A greasy patch is easy to cover and hard to cover well when polar groups run through it. That is the problem posed by this site on the murein hydrolase activator EnvC family protein of Piscirickettsia salmonis, where aromatic and aliphatic side chains sit among charged residues, amides and exposed strand backbone. A binder has to bury the first kind of surface without leaving the second unsatisfied. The binder here is a 72-residue minibinder. Every structure and every outcome described below is computed by a prediction model; none is a laboratory measurement.

Target sequence: MKDQLVTIISTSIDEKSKRLVDLYKNEKRLLALIEQLDQESLKFVQSQVKSFSLMKKQLLCPFNYINYDQAIKNLVMLRKNKPVFIPIKKGSQVQAAYYGQIVFANQLKGYGQLVIIDHAEGYMSLYGYNQKLLVSKGQWISAGDLIALSGQGSEGIGMYFELRHNNQVVSLKDWCQKINLA

Starting design: MSDEIDLIVLRNAIKNAKMGIAFLKKGIKIPKSIIKDLKEFVESVLKNPAVKGTPEYKELQKLLKEFEKLTS

On the target, Phe44 and Trp140 offer broad aromatic faces, and Leu134, Leu146 and Leu149 form an aliphatic stretch. Around them lie Ser136, Lys137, Gln139, Ser142 and Asp145. The binder answers with its first helix, a loop and its second helix. Ile5, Ile8 and Val9 on helix 1 cover the target's leucines; Lys15 pairs with Asp145; Phe23 lies against Phe44 and Trp140. Ile28, Ile30 and Pro31 in the loop, with Ile34, Leu38 and Phe41 on helix 2, complete the contact. This design is the first running best.

The first variant makes two replacements on helix 1, Ile8 to Val and Asn16 to Lys. Ile8 touches the target's Leu146, while Asn16 contacts Gln139 and hydrogen-bonds to the backbone of Trp140. Predicted affinity is far lower, and the running best stands. The model gives no reliable placement for the variant, so its new contacts cannot be read. One plausible cause is that Lys brings length and charge to a spot where a compact amide had been bonded to backbone.

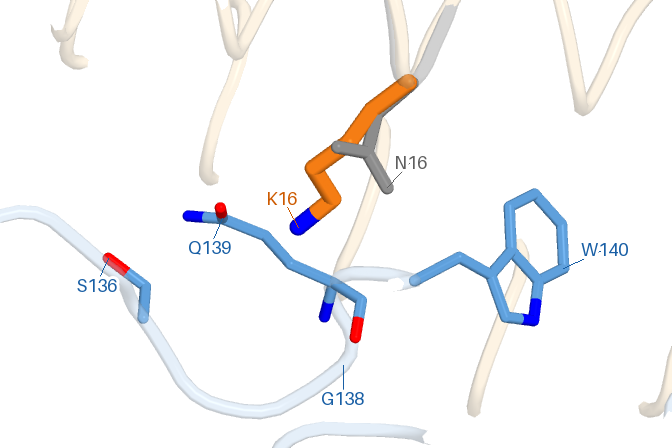
Asn16 to Lys, laid onto the earlier design's pose, with the old side chain in gray, the new one in orange and the target's Ser136, Gly138, Gln139 and Trp140 in blue. Only one of the repeated predictions is pictured each time, with dashes for its possible hydrogen bonds; the text goes by what most predictions agree on, which may be fewer bonds.

Next come Ile5 to Tyr, Pro31 to Trp and Phe41 to Leu. Ile5 rests on the target's Leu134 and Leu149, Pro31 in the loop meets Phe44, and Phe41 on helix 2 lies over Ser136 and Gln139. The variant is far inferior by the score and is dropped. Again no dependable pose emerges. Two of the new side chains are much bulkier than the old, which may be hard to fit, but the three changes cannot be separated.

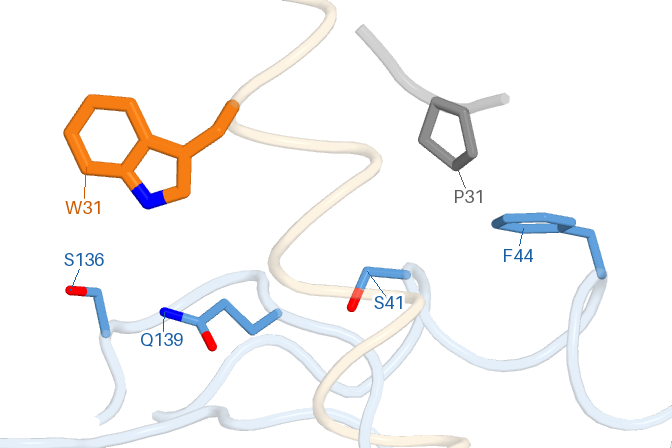
Pro31 to Trp, laid onto the earlier design's pose, with the target's Ser41, Phe44, Ser136 and Gln139 drawn.

Three helix 1 positions then change together: Lys15 to Arg, Asn16 to Thr and Phe23 to Asn. Lys15 forms a salt bridge with the target's Asp145 and a hydrogen bond to Ser142; Asn16 has its bond to the Trp140 backbone; Phe23 covers Phe44 and Trp140. Predicted affinity is lower, so the running best is kept. The interface is not resolved with confidence. A likely contributor is the change at 23, where a polar substitute offers little to two aromatic rings.

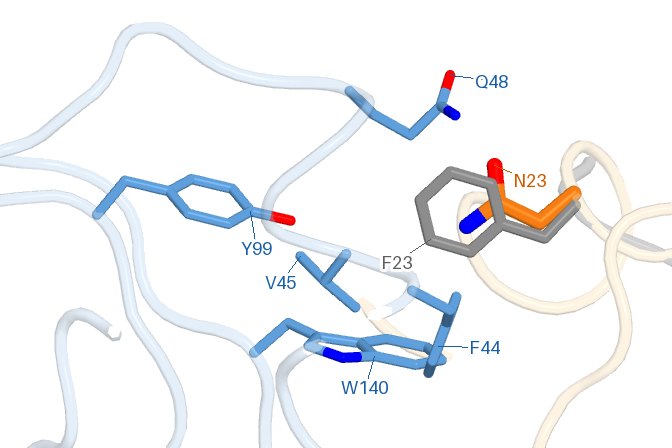
Phe23 to Asn, laid onto the earlier design's pose, with the target's Phe44, Val45, Gln48, Tyr99 and Trp140 drawn.

Another variant combines Asn16 to Tyr, Gly20 to Ser and Lys29 to Leu. Beyond the contacts of Asn16 already described, Gly20 on helix 1 makes only slight contact with the target's Trp140, and Lys29 in the loop only slight contact with Phe44. By the score this is far inferior, and it is not carried forward. The new contacts remain unknown. Tyr is much larger than Asn, and crowding near Trp140 is a reasonable suspicion.

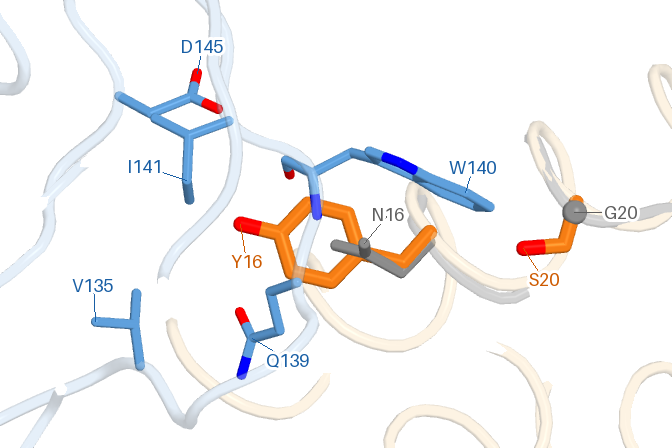
Asn16 to Tyr and Gly20 to Ser, laid onto the earlier design's pose, with the target's Val135, Gln139, Trp140, Ile141 and Asp145 drawn.

Val9 to Glu, Asn16 to Gln and Lys29 to Met follow. Val9 sits against the target's Leu134; Asn16 and Lys29 have the roles given above. Predicted affinity is again lower, and the running best does not change. No trustworthy pose is available. Gln keeps the amide of Asn, so the clearer mismatch is Glu9, a charge placed where an aliphatic side chain had met a leucine.

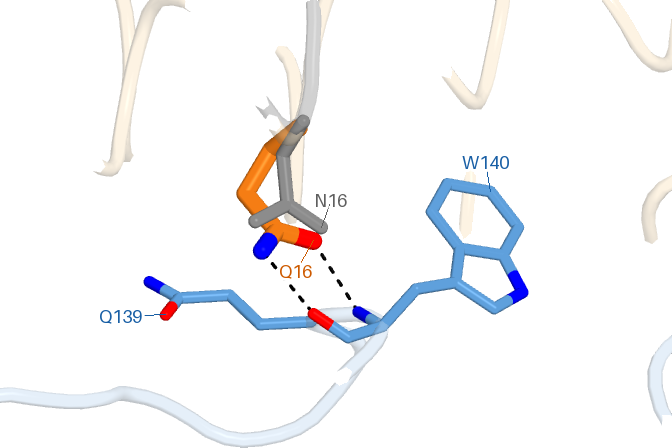
Asn16 to Gln, with the target's Gln139 and Trp140 drawn.

The next replacements are Ile5 to Met, Met19 to Ile and Phe41 to Trp. Ile5 touches the target's Leu134 and Leu149, Met19 on helix 1 touches Trp140, and Phe41 touches Ser136 and Gln139. The score barely moves, and the running best is retained. Each new side chain meets the same target residues as the old one. All three exchanges keep a hydrophobic side chain, which probably explains the near tie.

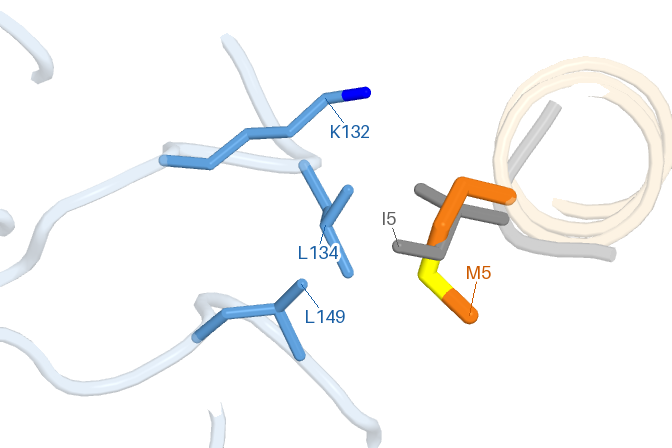
Ile5 to Met, with the target's Lys132, Leu134 and Leu149 drawn.

Two positions change in the following variant, Ile28 to Tyr and Phe41 to Gln. Ile28, in the loop, lies against the target's Phe44; Phe41 covers Ser136 and Gln139. The result is far inferior by the score, and the variant is set aside. The model does not settle on a convincing complex. Both changes add polarity and one adds bulk, but nothing here shows which matters.

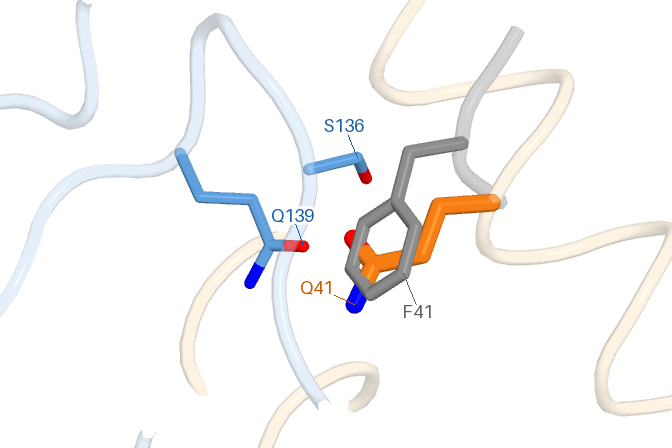
Phe41 to Gln, with the target's Ser136 and Gln139 drawn.

Helix 1 is altered again with Lys15 to Arg, Asn16 to Pro and Phe23 to Tyr. The old residues supply the Asp145 and Ser142 contacts, the bond to the Trp140 backbone, and the cover over Phe44 and Trp140. Predicted affinity falls far below that of the running best, which stays. The new interface cannot be described with confidence. Pro is a poor fit for the middle of a helix, so damage to the binder's own fold is a likely contributor.

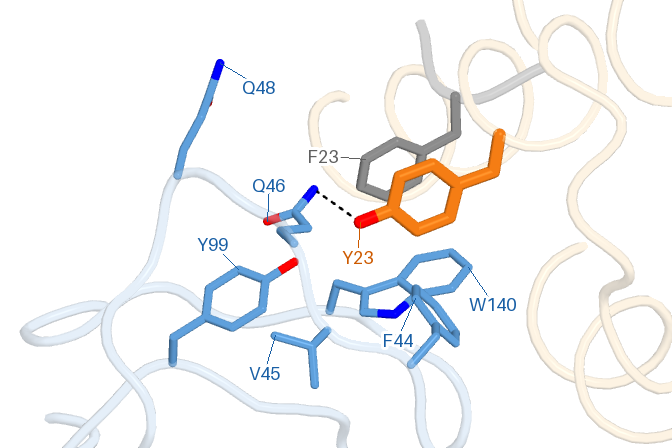
Phe23 to Tyr, with the target's Phe44, Val45, Gln46, Gln48, Tyr99 and Trp140 drawn.

Now Asn16 becomes Ser and Leu38 becomes Asn. Asn16 contacts Gln139 and bonds to the backbone of Trp140; Leu38, across on helix 2, rests on Trp140. Predicted affinity is far higher, and this variant becomes the running best. Ser16 keeps the hydrogen bond to the Trp140 backbone and touches that residue, while Asn38 gains hydrogen bonds to the backbone of Gly138 and to Trp140. A polar side chain at 38 probably suits the exposed strand better than Leu did, though the two replacements are not tested apart.

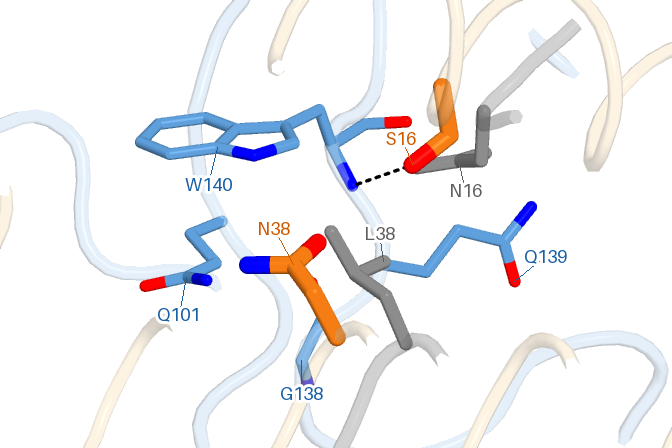
Leu38 to Asn and Asn16 to Ser, with the target's Gln101, Gly138, Gln139 and Trp140 drawn.

From this new baseline, Ile8 goes to Glu, Val9 to Phe and Phe23 to Asn. Ile8 touches the target's Leu146 and Val9 touches Leu134, while Phe23 spans Phe44, Val45, Gln48 and Trp140. The variant is far inferior by the score, and the running best holds. Glu8 has no lasting contact with the target, Phe9 shifts to Val135, and Asn23 keeps only a hydrogen bond to Tyr99. New contacts from Ser16 to Gln139 and from Met19 to Ile141 do not make up the difference. The likely cause is the loss of hydrophobic cover.

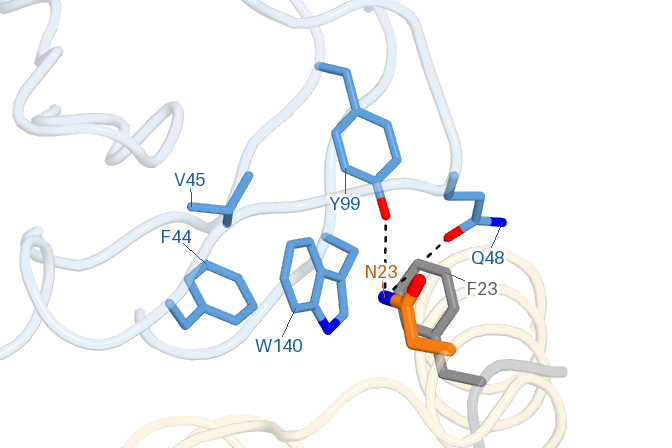
Phe23 to Asn, with the target's Phe44, Val45, Gln48, Tyr99 and Trp140 drawn.

Helix 2 is next, with Ser33 to Ala and Asp37 to Glu. Ser33 has no lasting target contact in this pose, and Asp37 lies against the target's Lys137. Predicted affinity is lower, so neither replacement is kept. Glu37 still meets Lys137 and Ala33 still meets nothing; the one contact that disappears is Ser16's packing against Trp140. These contacts do not clearly explain the drop.

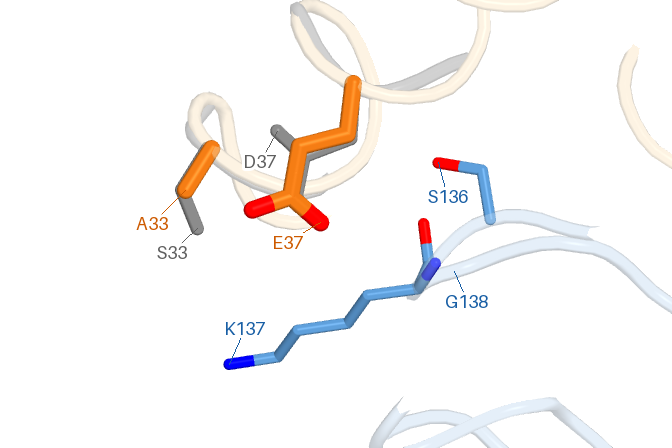
Asp37 to Glu and Ser33 to Ala, with the old binder laid onto the new pose and the target's Ser136, Lys137 and Gly138 drawn.

Two aromatic side chains then enter helix 2, Asn38 to Trp and Phe41 to Tyr. Asn38 holds its hydrogen bonds to the Gly138 backbone and to Trp140; Phe41 covers Ser136 and Gln139. By the score the variant is far inferior, and the running best remains. Trp38 only grazes Gly138, Gln139 and Trp140, and its predecessor's hydrogen bonds are gone. Tyr41 adds a hydrogen bond to Gln139, Asn12 one to the Leu146 backbone, and Asp37 a salt bridge with Lys137, yet the total is still worse. Losing the polar match at 38 is the probable reason.

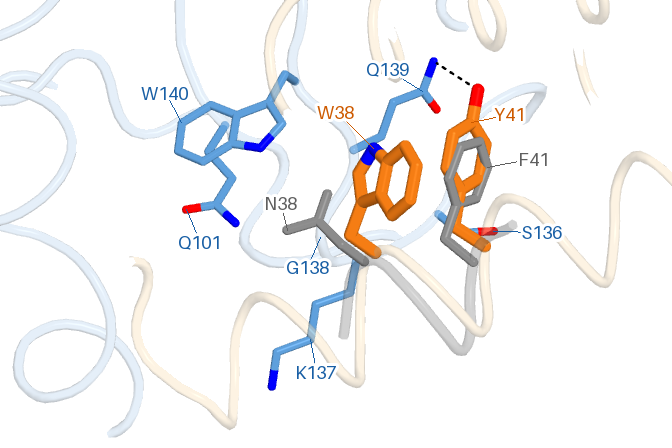
Phe41 to Tyr and Asn38 to Trp, with the target's Gln101, Ser136, Lys137, Gly138, Gln139 and Trp140 drawn.

Met19 to Arg, Ala22 to Ser and Phe41 to Thr are made together. Met19 touches the target's Tyr99 and Trp140, Ala22 on helix 1 has no lasting target contact, and Phe41 lies on Ser136 and Gln139. Predicted affinity is higher, and the variant becomes the running best. Arg19 keeps both aromatic neighbors and adds a hydrogen bond to Tyr99. Thr41 still meets Ser136 and Gln139, Ser22 still meets nothing, and Asn12 now bonds to the backbone of Leu134 and Leu146. Arg can both lie along a ring and hydrogen-bond, which may help here, but the gain belongs to the set.

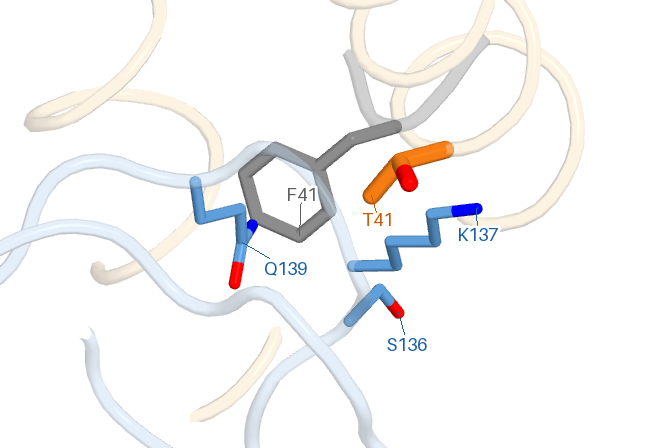
Phe41 to Thr, with the target's Ser136, Lys137 and Gln139 drawn.

The loop and the start of helix 2 are changed by Ile30 to Phe, Pro31 to Val and Ile34 to Val. Ile30 touches the target's Phe44 and Trp140, Pro31 touches Glu40 and Phe44, and Ile34 reaches Ser41, Phe44, Gln101 and Trp140. The variant is far inferior by the score and is rejected. Its pose is too uncertain to read. All the new side chains are hydrophobic, so polarity is not the issue; altered size or loop shape may be.

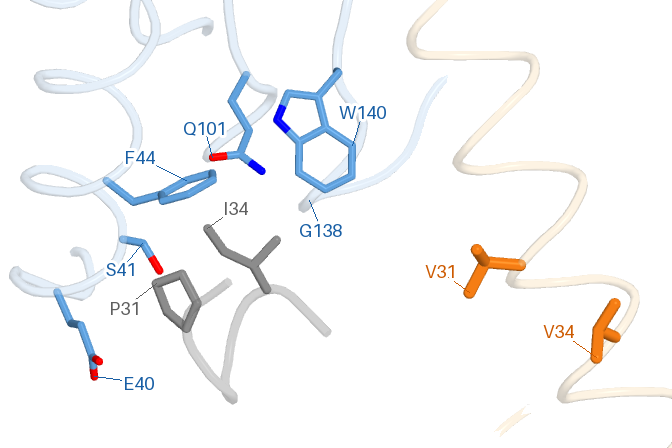
Ile34 to Val and Pro31 to Val, laid onto the earlier design's pose, with the target's Glu40, Ser41, Phe44, Gln101, Gly138 and Trp140 drawn.

Lys15 to Arg, Ser16 to Trp and Ser33 to Tyr come next. Lys15 has its salt bridge with the target's Asp145, Ser16 touches Gln139 and bonds to the Trp140 backbone, and Ser33 now hydrogen-bonds to Asp38 and Ser41. Predicted affinity is far lower, and the running best survives. No new contact can be assigned with any assurance. Two small hydroxyl side chains give way to large aromatic ones, and crowding is the simplest inference.

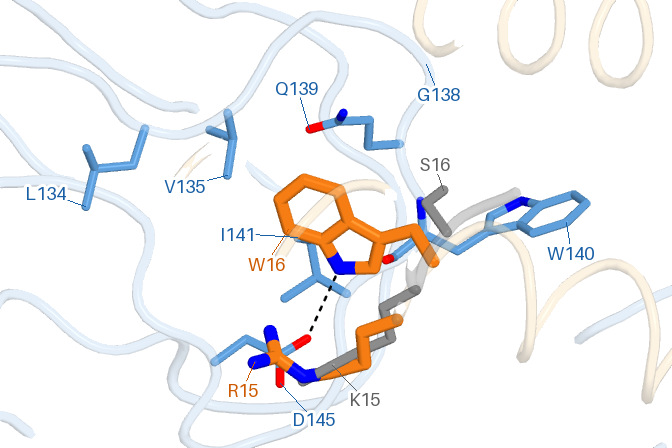
Ser16 to Trp and Lys15 to Arg, with the target's Leu134, Val135, Gly138, Gln139, Trp140, Ile141 and Asp145 drawn.

A further variant has Val9 to Ile, Ile34 to Thr and Thr41 to Val. Val9 meets the target's Leu134, Ile34 meets Ser41, Phe44, Gln101 and Trp140, and Thr41 meets Ser136 and Gln139. Predicted affinity is essentially unchanged, and the running best is not replaced. Ile9 and Val41 keep their predecessors' contacts. Thr34 retains only Trp140, Arg19 loses its packing against Tyr99, and Ser33 its bond to Ser41. Why these losses cost so little is not evident from the contacts.

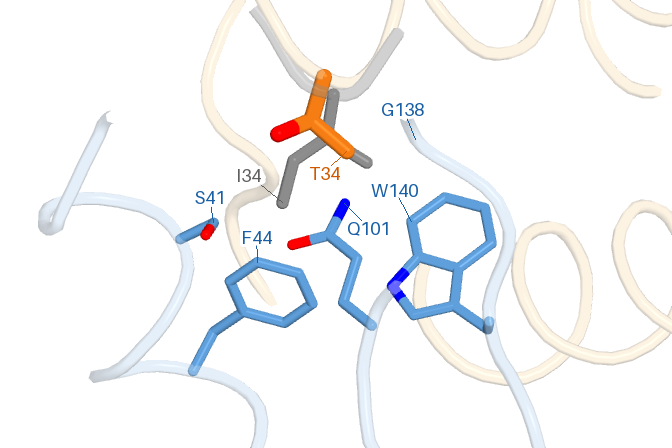
Ile34 to Thr, with the target's Ser41, Phe44, Gln101, Gly138 and Trp140 drawn.

Val9 to Ile is also paired with Thr54 to Leu. Val9 again covers the target's Leu134, and Thr54, in a loop, has no lasting target contact. The two designs are nearly level by the score, and the running best is kept. Ile9 stays on Leu134, Leu54 touches nothing, Ile8 also reaches Leu134, and Arg19 gains a hydrogen bond to Ser142. Val and Ile are close in character, which fits the small effect.

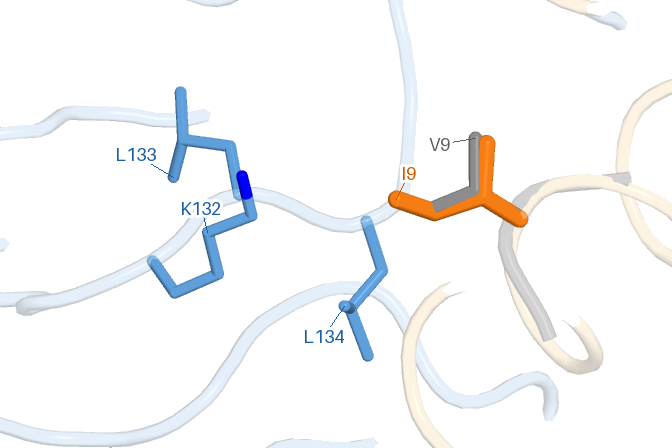
Val9 to Ile, with the target's Lys132, Leu133 and Leu134 drawn.

The best design overall is therefore the variant that introduced Arg19, Ser22 and Thr41 on top of Ser16 and Asn38. Its predicted affinity is far higher than that of the starting design.

Best design: MSDEIDLIVLRNAIKSAKRGISFLKKGIKIPKSIIKDNKETVESVLKNPAVKGTPEYKELQKLLKEFEKLTS

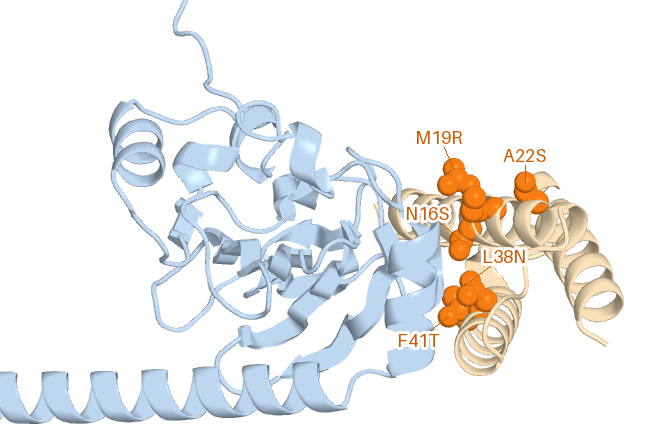
The whole complex, with the target in pale blue, the binder in pale orange and the side chains that differ from the start shown as orange spheres.

What this target wants, as far as the predictions favor anything, is a hydrophobic frame with polar side chains set where the strand is exposed. On helix 1, positions 5, 8 and 9 face the target's leucines and call for aliphatic side chains: Met at 5 and Ile at 9 are tolerated, while variants with Glu at 8 or 9 lose. Position 23 favors Phe over Asn or Tyr, always in combination with other changes. The loop's Ile28, Ile30 and Pro31 are best left alone, since every set that alters them fares far worse.

The polar positions are more exacting. At 16, Ser is favored, while sets containing Lys, Thr, Tyr, Gln, Pro or Trp all lose; polarity alone is not enough, and Ser is tested only alongside Asn38. At 38, Asn suits the Gly138 backbone and Trp140 better than Leu or Trp appears to. Lys15 pairs with Asp145, and Arg never appears there in a successful set, though position 16 changes each time too. At 19, Arg is favored near Tyr99 and Trp140, within its set.

Position 41 is more forgiving: Trp matches Phe, and Val matches Thr, in mixed sets. Position 34 accepts Thr in one set despite lost contacts. What to avoid is charge against the leucines, bulk at 16 or 38, and the loss of Phe23 from the aromatic patch.